The target is a DUF2577 domain-containing protein from Bacillaceae.

Target sequence: MALSDKIKKHSLKAGEIENPVRIFDADVVSTNPVSIRLMNNNKLILSEESFIIPKSLTDYTVQVQTPRGIETHTVLNALRIGDNLKVAAIQGGGFYYVLDRVSN

Starting binder: SELERVIRSLGFDDETTSEMLDFFARLYRRARRRGILRSERKIRRLFLRMIKELLKESEDDDPKEDFHVFKVMVPIYREFMRILRRYLRRNS

Computed backbone of the complex, before any changes:
């Protein structure tokens, strides 16, 4: 069992109630590298040392079962300038996790 | 160690505690090898990359559960950095 799975198991315990998570709106202001702006506030622009982008919000490969066998396809889902996001803030500031893109 | 006490205070068993200590030992060794021990910004980026590697090892691709791993590891990282800053100051 991987370390991440052991930590995830721990997350199912009652201790979660004492550490509330703050959710913020953000938008992508640049890519390569990615930067994001919190709450449409130009004084709150974060760079890559402040947040994690999940794999699903990148260009990633999948294997697809077809009649001729397994094919590798690329899902083009990387963040674009102007994308609207929900981000989670870790208590104490300075660390954010990009949750997902939201529709306009 | 100081870091071990923090990890145990979160309720983790011996095996998980050891694996977490190994994670931060690797962070230290990688940062030292790269010559970045005095750059908190570069250590933070390395930490986040190592978290991404850790999350890739999971069978489950659930963003909520992945976020919880991040939520757990950040406070431990902050304590790791406090210990590292103290060590570097005393050995300067």
């Amino acid at each position: 069992m991987a370390l991440s799975d052991k930590i995830k198991k721990h997350s199912l315990k009652a201790g979660e109630i004492e550490n509330p998570v703050r959710i913020f709106d953000a938008d992508v202001v640049s890519t390569n590298p990615v930067s994001i702006r919190l709450m449409n506030n130009n004084k709150l622009i974060l760079s890559e040392e402040s947040f994690i982008i999940p794999k699903s919000l990148t260009d990633y490969t999948v294997q697809v079962q077809t009649p001729r066998g397994i094919e590798t396809h690329t899902v083009l889902n990387a963040l674009r300038i102007g994308d609207n996001l929900k981000v989670a803030a870790i208590q104490g500031g300075g660390f954010y996790y990009v949750l997902d893109r939201v529709s306009n | 160690s100081e870091l071990e006490r923090v990890i145990r205070s979160l309720g983790f068993d011996d095996e998980t505690t050891s694996e977490m200590l190994d994670f931060f030992a690797r962070l230290y060794r990688r940062a030292r090898r790269r010559g970045i021990l005095r750059s908190e910004r570069k250590i933070r980026r390395l930490f986040l990359r190592m978290i991404k590697e850790l999350l890739k090892e999971s069978e489950d691709d659930d963003p909520k559960e992945d976020f919880h791993v991040f939520k757990v590891m950040v406070p431990i990282y902050r304590e790791f950095m406090r210990i590292l800053r103290r060590y570097l100051r005393r050995n300067s």

Every structure and outcome here is computed by a prediction model, not measured in an assay.

## Design 1

The thing to know about L54->I/E59->P/F67->G is that it greatly weakens predicted binding relative to the starting binder, our first incumbent. No reliable complex emerges. Glycine removes the helix 4 ring that lies against target V21, A88, I90 and Y97. That is a plausible cost, but helix 3's contact with target L3 and S4 is edited too, as is the following loop.

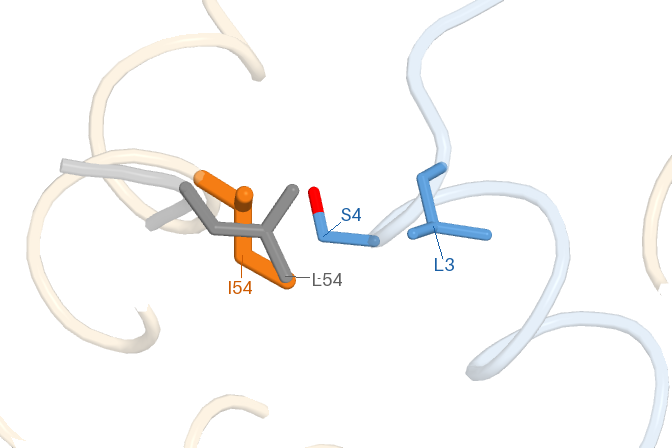
L54->I beside target L3 and S4, with the old side chain gray, the new one orange and target residues blue. Dashes in these pictures mark polar contacts in a single prediction; a bond that most other predictions lack is treated as absent in the text.

## Design 2

Scoring L10->S/D60->R/H68->L suggests essentially unchanged predicted binding, so the incumbent stays. Binder positions 10 (helix 1) and 60 (a loop) hydrogen-bond to target H10 and K8 through their own backbones, which may explain their tolerance. On helix 4, L68 keeps target S11 and adds L12, without a net benefit.

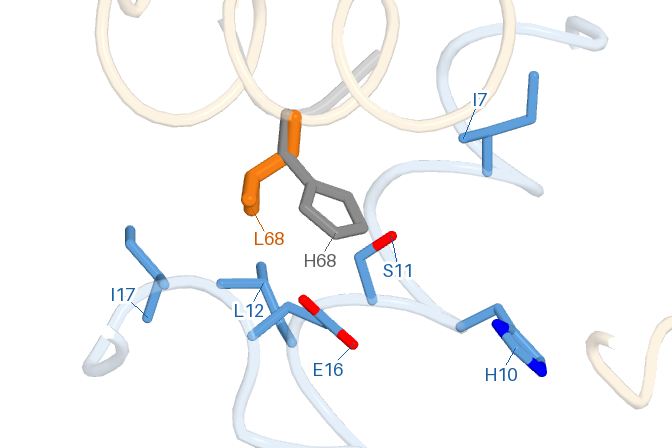
H68->L near target H10, S11 and L12.

## Design 3

Scoring of M20->L/F70->L/V74->I places its predicted binding below the incumbent's. On helix 2, L20 loses target I7. On helix 4, L70 keeps target I52 and I90 but loses the aromatic F95, Y96 and Y97, while I74 keeps valine's partners. Thinner hydrophobic contact may be responsible, though no single edit can be blamed.

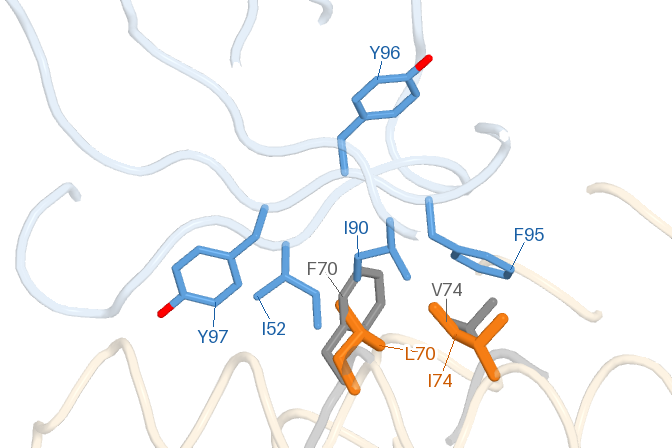
F70->L/V74->I with target I52, I90, F95, Y96 and Y97.

## Design 4

With L48->N/K64->E/F67->Y, predicted binding comes out far weaker than the incumbent's. The binder cannot be placed reliably, so only the old contacts offer clues. L48 on helix 3 rests against target I52 and F95, a greasy patch that probably suits polar asparagine poorly. On helix 4, tyrosine adds a hydroxyl at another nonpolar site, while K64 has no lasting contact to lose.

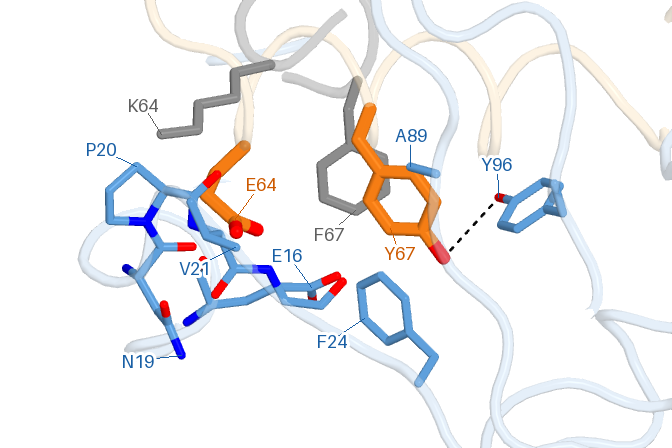
F67->Y/K64->E with target N19, P20, V21 and Y96.

## Design 5

The E19->D/E57->D/K71->I variant's predicted grip on the target is looser than before. On helix 2, the shorter D19 keeps the salt bridge to target K6 but stops packing against it. Binder position 57 on helix 3 stays peripheral, and I71 on helix 4 still meets target I90. These modest changes do not clearly explain the loss.

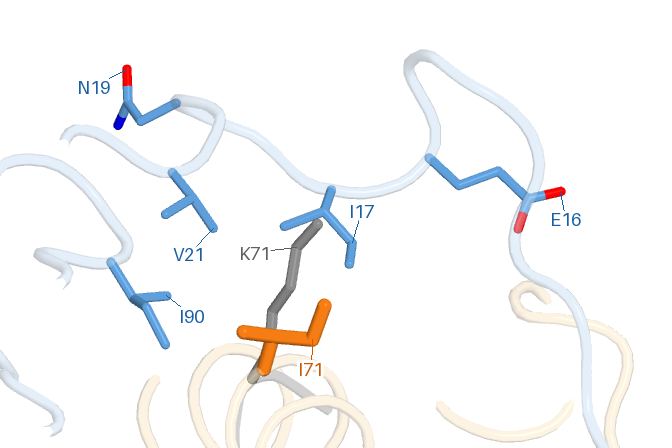
K71->I near target N19, V21 and I90.

## Design 6

The thing to know about D60->E/V69->W/F70->W is that it weakens the modelled interaction. Both helix 4 tryptophans gain partners, W69 reaching target S4 and W70 target A88, and loop residue 60 keeps its backbone bond. However, binder helix 3 loses packing against target E49 and L3, so the bulky rings may be displacing their neighbours.

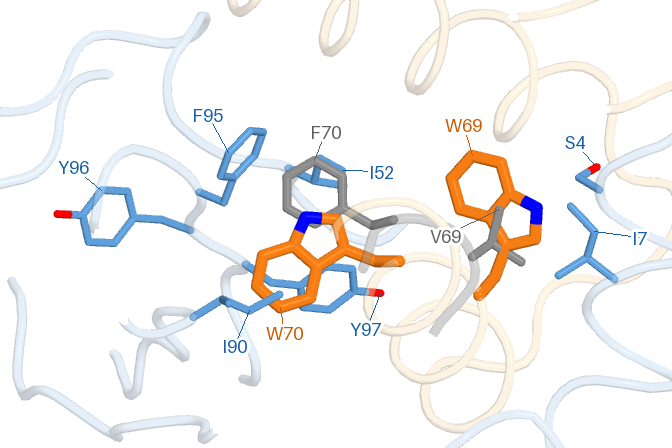
F70->W/V69->W among target S4, I7, I52, I90 and F95.

## Design 7

Scoring L48->A/E59->G/F70->L suggests poorer predicted binding. Alanine at binder position 48 keeps only target F95, giving up E49, S50 and I52. Binder L70 loses target F95 and Y96, and the loop edit removes only a glancing contact. Shrinking two side chains around target I52 and F95 together probably leaves that patch underfilled.

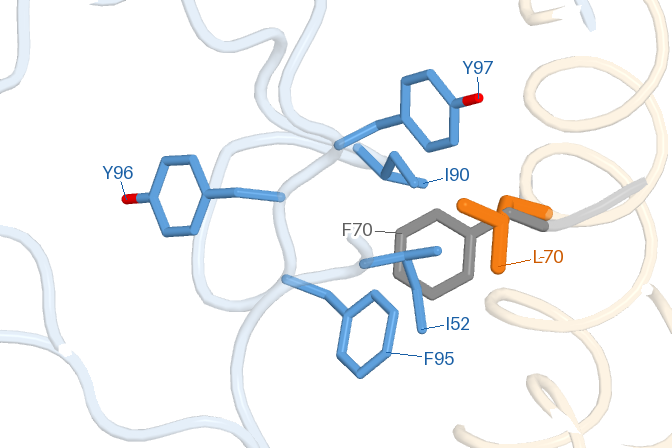
F70->L facing target I52, I90, F95 and Y97.

## Design 8

Scoring of M20->L/R44->K/D60->G places it level with the incumbent in predicted binding, and it is not kept. On helix 3, K44 trades arginine's hydrogen bond to the backbone of target E49 for one to G94, staying against F95. Binder L20 again loses target I7, and G60 only grazes target K8, so both original contacts look dispensable in this combination.

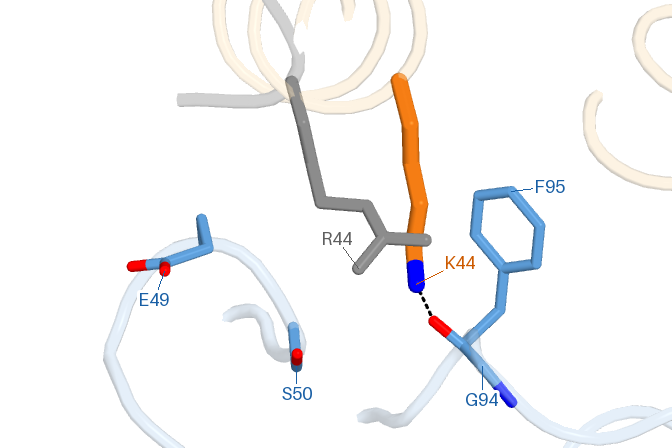
R44->K beside target E49, G94 and F95.

## Design 9

With R44->Q/L48->F/V69->F, computed binding comes out weaker than the incumbent's. Binder Q44 still hydrogen-bonds to the target backbone, F48 adds target F51, and F69 adds target S4. Meanwhile binder I51 and L54 lose their packing against target I52 and S4, respectively. As in design 6, larger rings seem to gain contacts at their neighbours' expense.

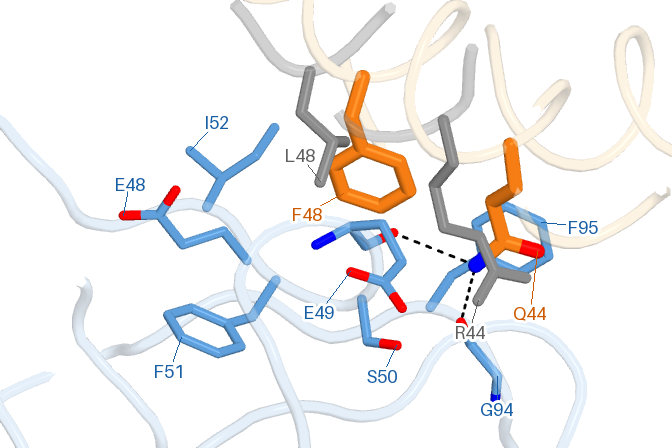
L48->F/R44->Q with target E49, F51, I52, G94 and F95.

## Design 10

The F67->V/K71->R/P75->I variant's predicted grip is tighter than before, making it the new incumbent. All three edits lie on helix 4. The smaller V67 retains target V21 and Y97. R71, whose guanidinium offers several hydrogen-bond donors, keeps target I90 and bonds to Q91 and the N19 backbone. I75 reaches target Q91 where proline has no steady partner, and removing proline may also stabilize the helix. The credit belongs to the set.

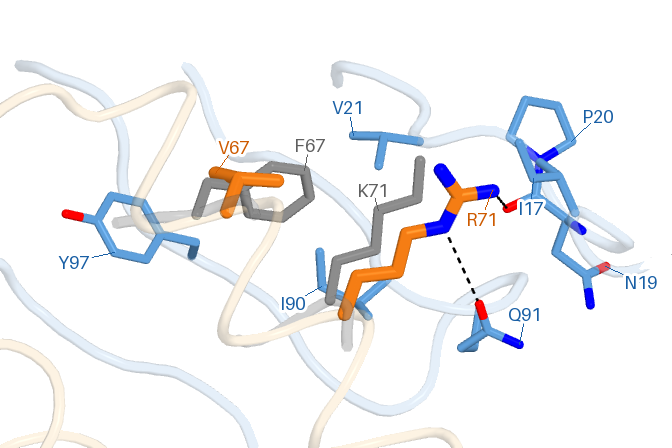
K71->R/F67->V with target N19, V21, I90, Q91 and Y97.

## Design 11

The thing to know about E19->Q/R45->N/F47->Y is that it sharply weakens predicted binding relative to the new incumbent. Neutral Q19 turns the salt bridge with target K6 into a hydrogen bond. On helix 3, N45 loses a salt bridge with target E48, while Y47 stays against target F95. Lost charge pairing is a likely cause, though the added hydroxyl could also matter.

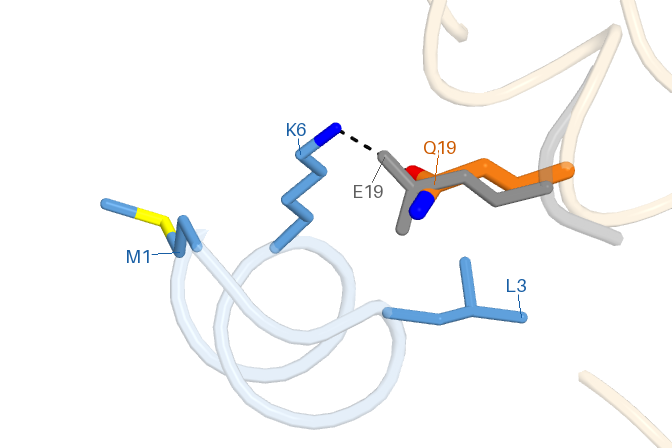
E19->Q beside target M1, L3 and K6.

## Design 12

Scoring R41->E/S58->G/F70->L suggests better predicted binding, and all three edits join the incumbent. On helix 3, E41 gives up a salt bridge to target E49. Loop residue G58 swaps serine's bond to target K8 for a backbone bond to target S4. L70 keeps just target I52 and I90, while binder L55 gains target I52 and binder K52 bonds to the backbone of target E48 and F51.

Glycine's flexibility may let the binder settle differently. Since F70->L also appears in two losing designs, its value probably depends on its surroundings.

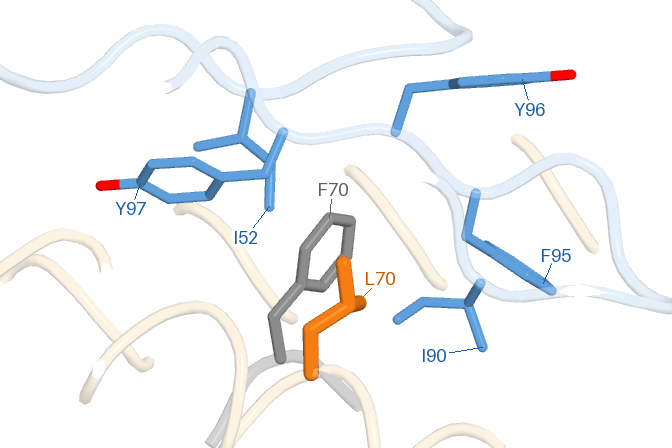
F70->L with target I52, I90, F95 and Y97.

## Design 13

Scoring of S9->Y/R44->F/V67->F places its predicted binding far below the updated incumbent's. No dependable complex is found. Phenylalanine cannot reproduce R44's hydrogen bond to the backbone of target G94, and the restored ring at binder position 67 may no longer fit. S9 on helix 1 only brushes target E16, leaving tyrosine's effect unclear.

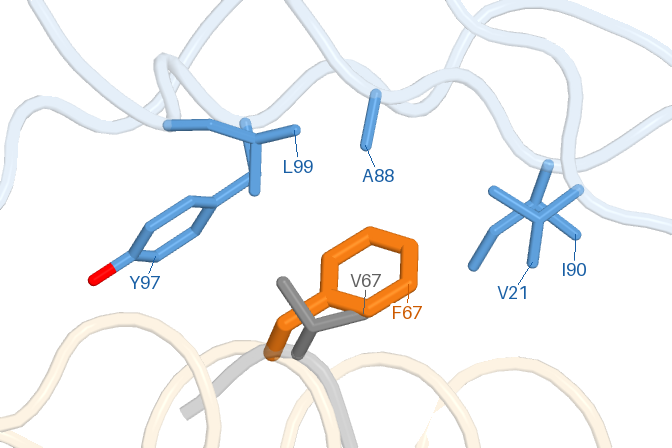
V67->F near target V21, A88, I90 and Y97.

## Design 14

With F12->Q/D61->Y/D66->L, predicted binding comes out far weaker than the incumbent's. The new arrangement is uncertain, but each edit replaces a working side chain. In the binder's loops, F12 covers target I7 and H10, and D61 bonds to the backbone of target K55 and S56. On helix 4, D66 makes a salt bridge to target K8 and a hydrogen bond to target Y97, neither possible for leucine.

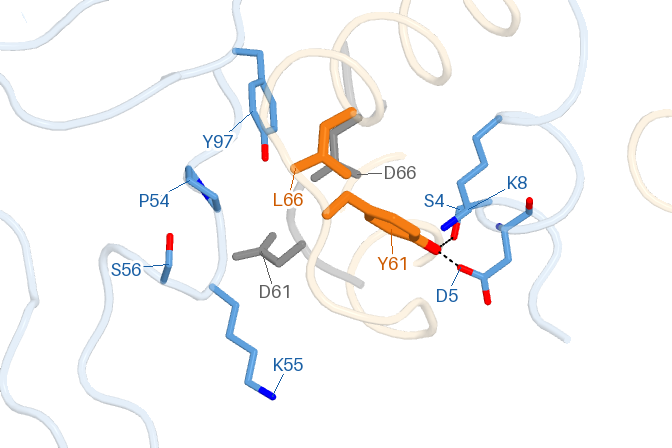
D61->Y/D66->L with target K8, K55, S56 and Y97.

## Design 15

The F47->V/K52->W/D61->M variant's predicted grip is about as tight as before, and the incumbent stays. On helix 3, V47 still touches target F95, and W52 lies against target I52 and I53. Binder M61 keeps target P54. Positions 52 and 61 both lose their hydrogen bonds to the target backbone, so nonpolar contact may be compensating.

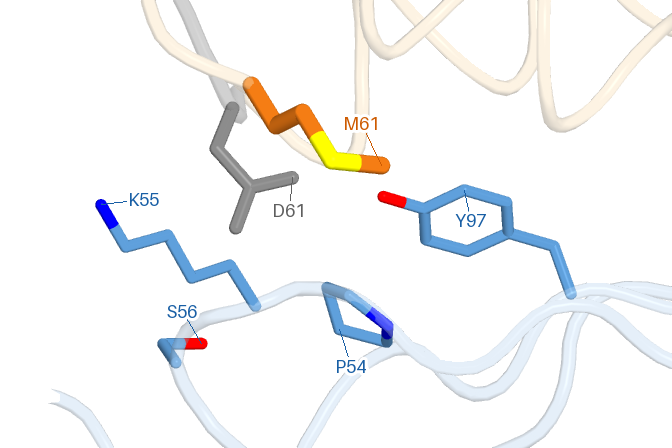
D61->M beside target P54, K55 and S56.

## Design 16

The thing to know about L48->A/D60->S/V67->F is that it greatly weakens the computed interaction. Binder L48 fits against target S50, F51 and I52, whereas alanine hardly reaches the surface. S60 moves onto target K8 and F67 adds target I90, without rescuing the design. A gap at binder position 48 would agree with design 7, but V67->F is also shared with design 13.

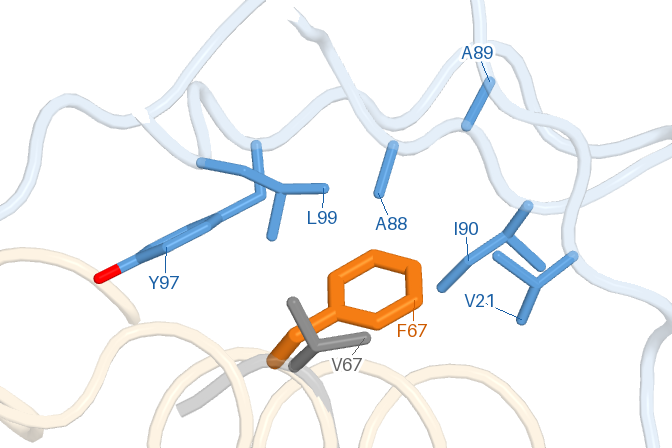
V67->F among target V21, A88, I90 and Y97.

## Design 17

Scoring K52->Y/E59->Y/V72->I suggests poorer predicted binding. Binder Y52 loses lysine's bonds to the backbone of target E48 and F51 and, unlike the earlier tryptophan, offers little packing in return, which may explain the drop. Loop residue Y59 loses a backbone bond to target D5, although a like-charge pairing also disappears. On helix 4, I72 keeps target I7 and L12.

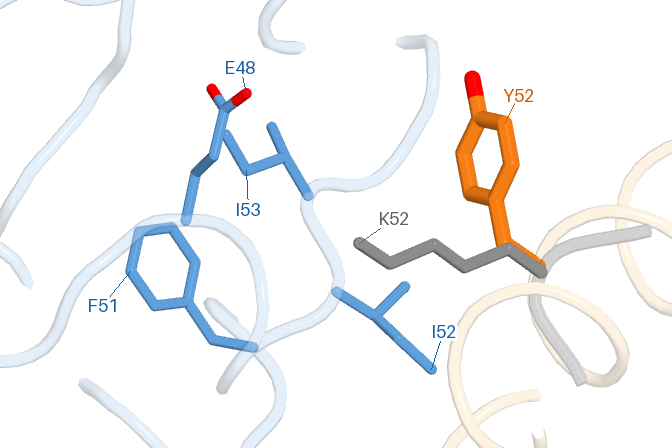
K52->Y beside target E48, F51, I52 and I53.

## What the predictions favor

The best binder is design 12, with predicted binding far stronger than the start. It carries R41->E/S58->G/F67->V/F70->L/K71->R/P75->I.

Final sequence: SELERVIRSLGFDDETTSEMLDFFARLYRRARRRGILRSEEKIRRLFLRMIKELLKEGEDDDPKEDVHVLRVMVIIYREFMRILRRYLRRNS

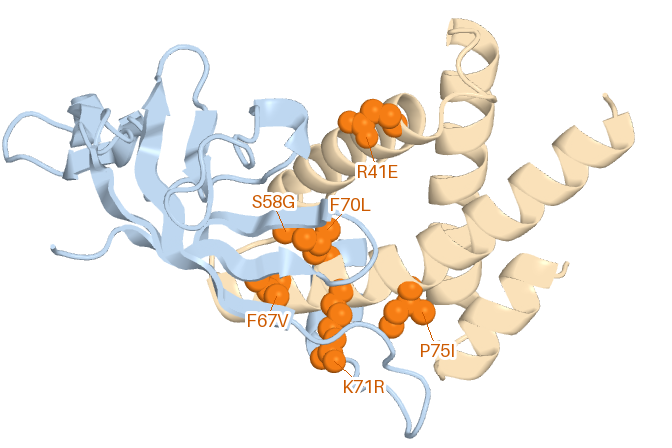
The final complex, with the target pale blue, the binder pale orange and side chains that differ from the start as orange spheres.

Because edits always come in groups, preferences at single positions are inferences. The predictions favor a core of moderately sized hydrophobic side chains on helices 3 and 4. Binder L48, L55 and L70 surround target I52, and binder V67 meets target V21, A88 and Y97. Binder F47, V74 and Y77 cover target F95, while binder V69, V72 and M73, helped by F12, enclose target I7.

Around that core, they favor acids at binder positions 19 and 66, facing target K6 and K8. They also favor side chains that hydrogen-bond to the target backbone at 44, 52 and 61, though W52 with M61 is tolerated. Binder R71 and I75 arrive with one gain, and E41 and the flexible G58 with the other.

The predictions disfavor designs that replace binder L48, put an aromatic ring at 69, restore phenylalanine at 67 in the final background, or neutralize the acids facing the target's lysines.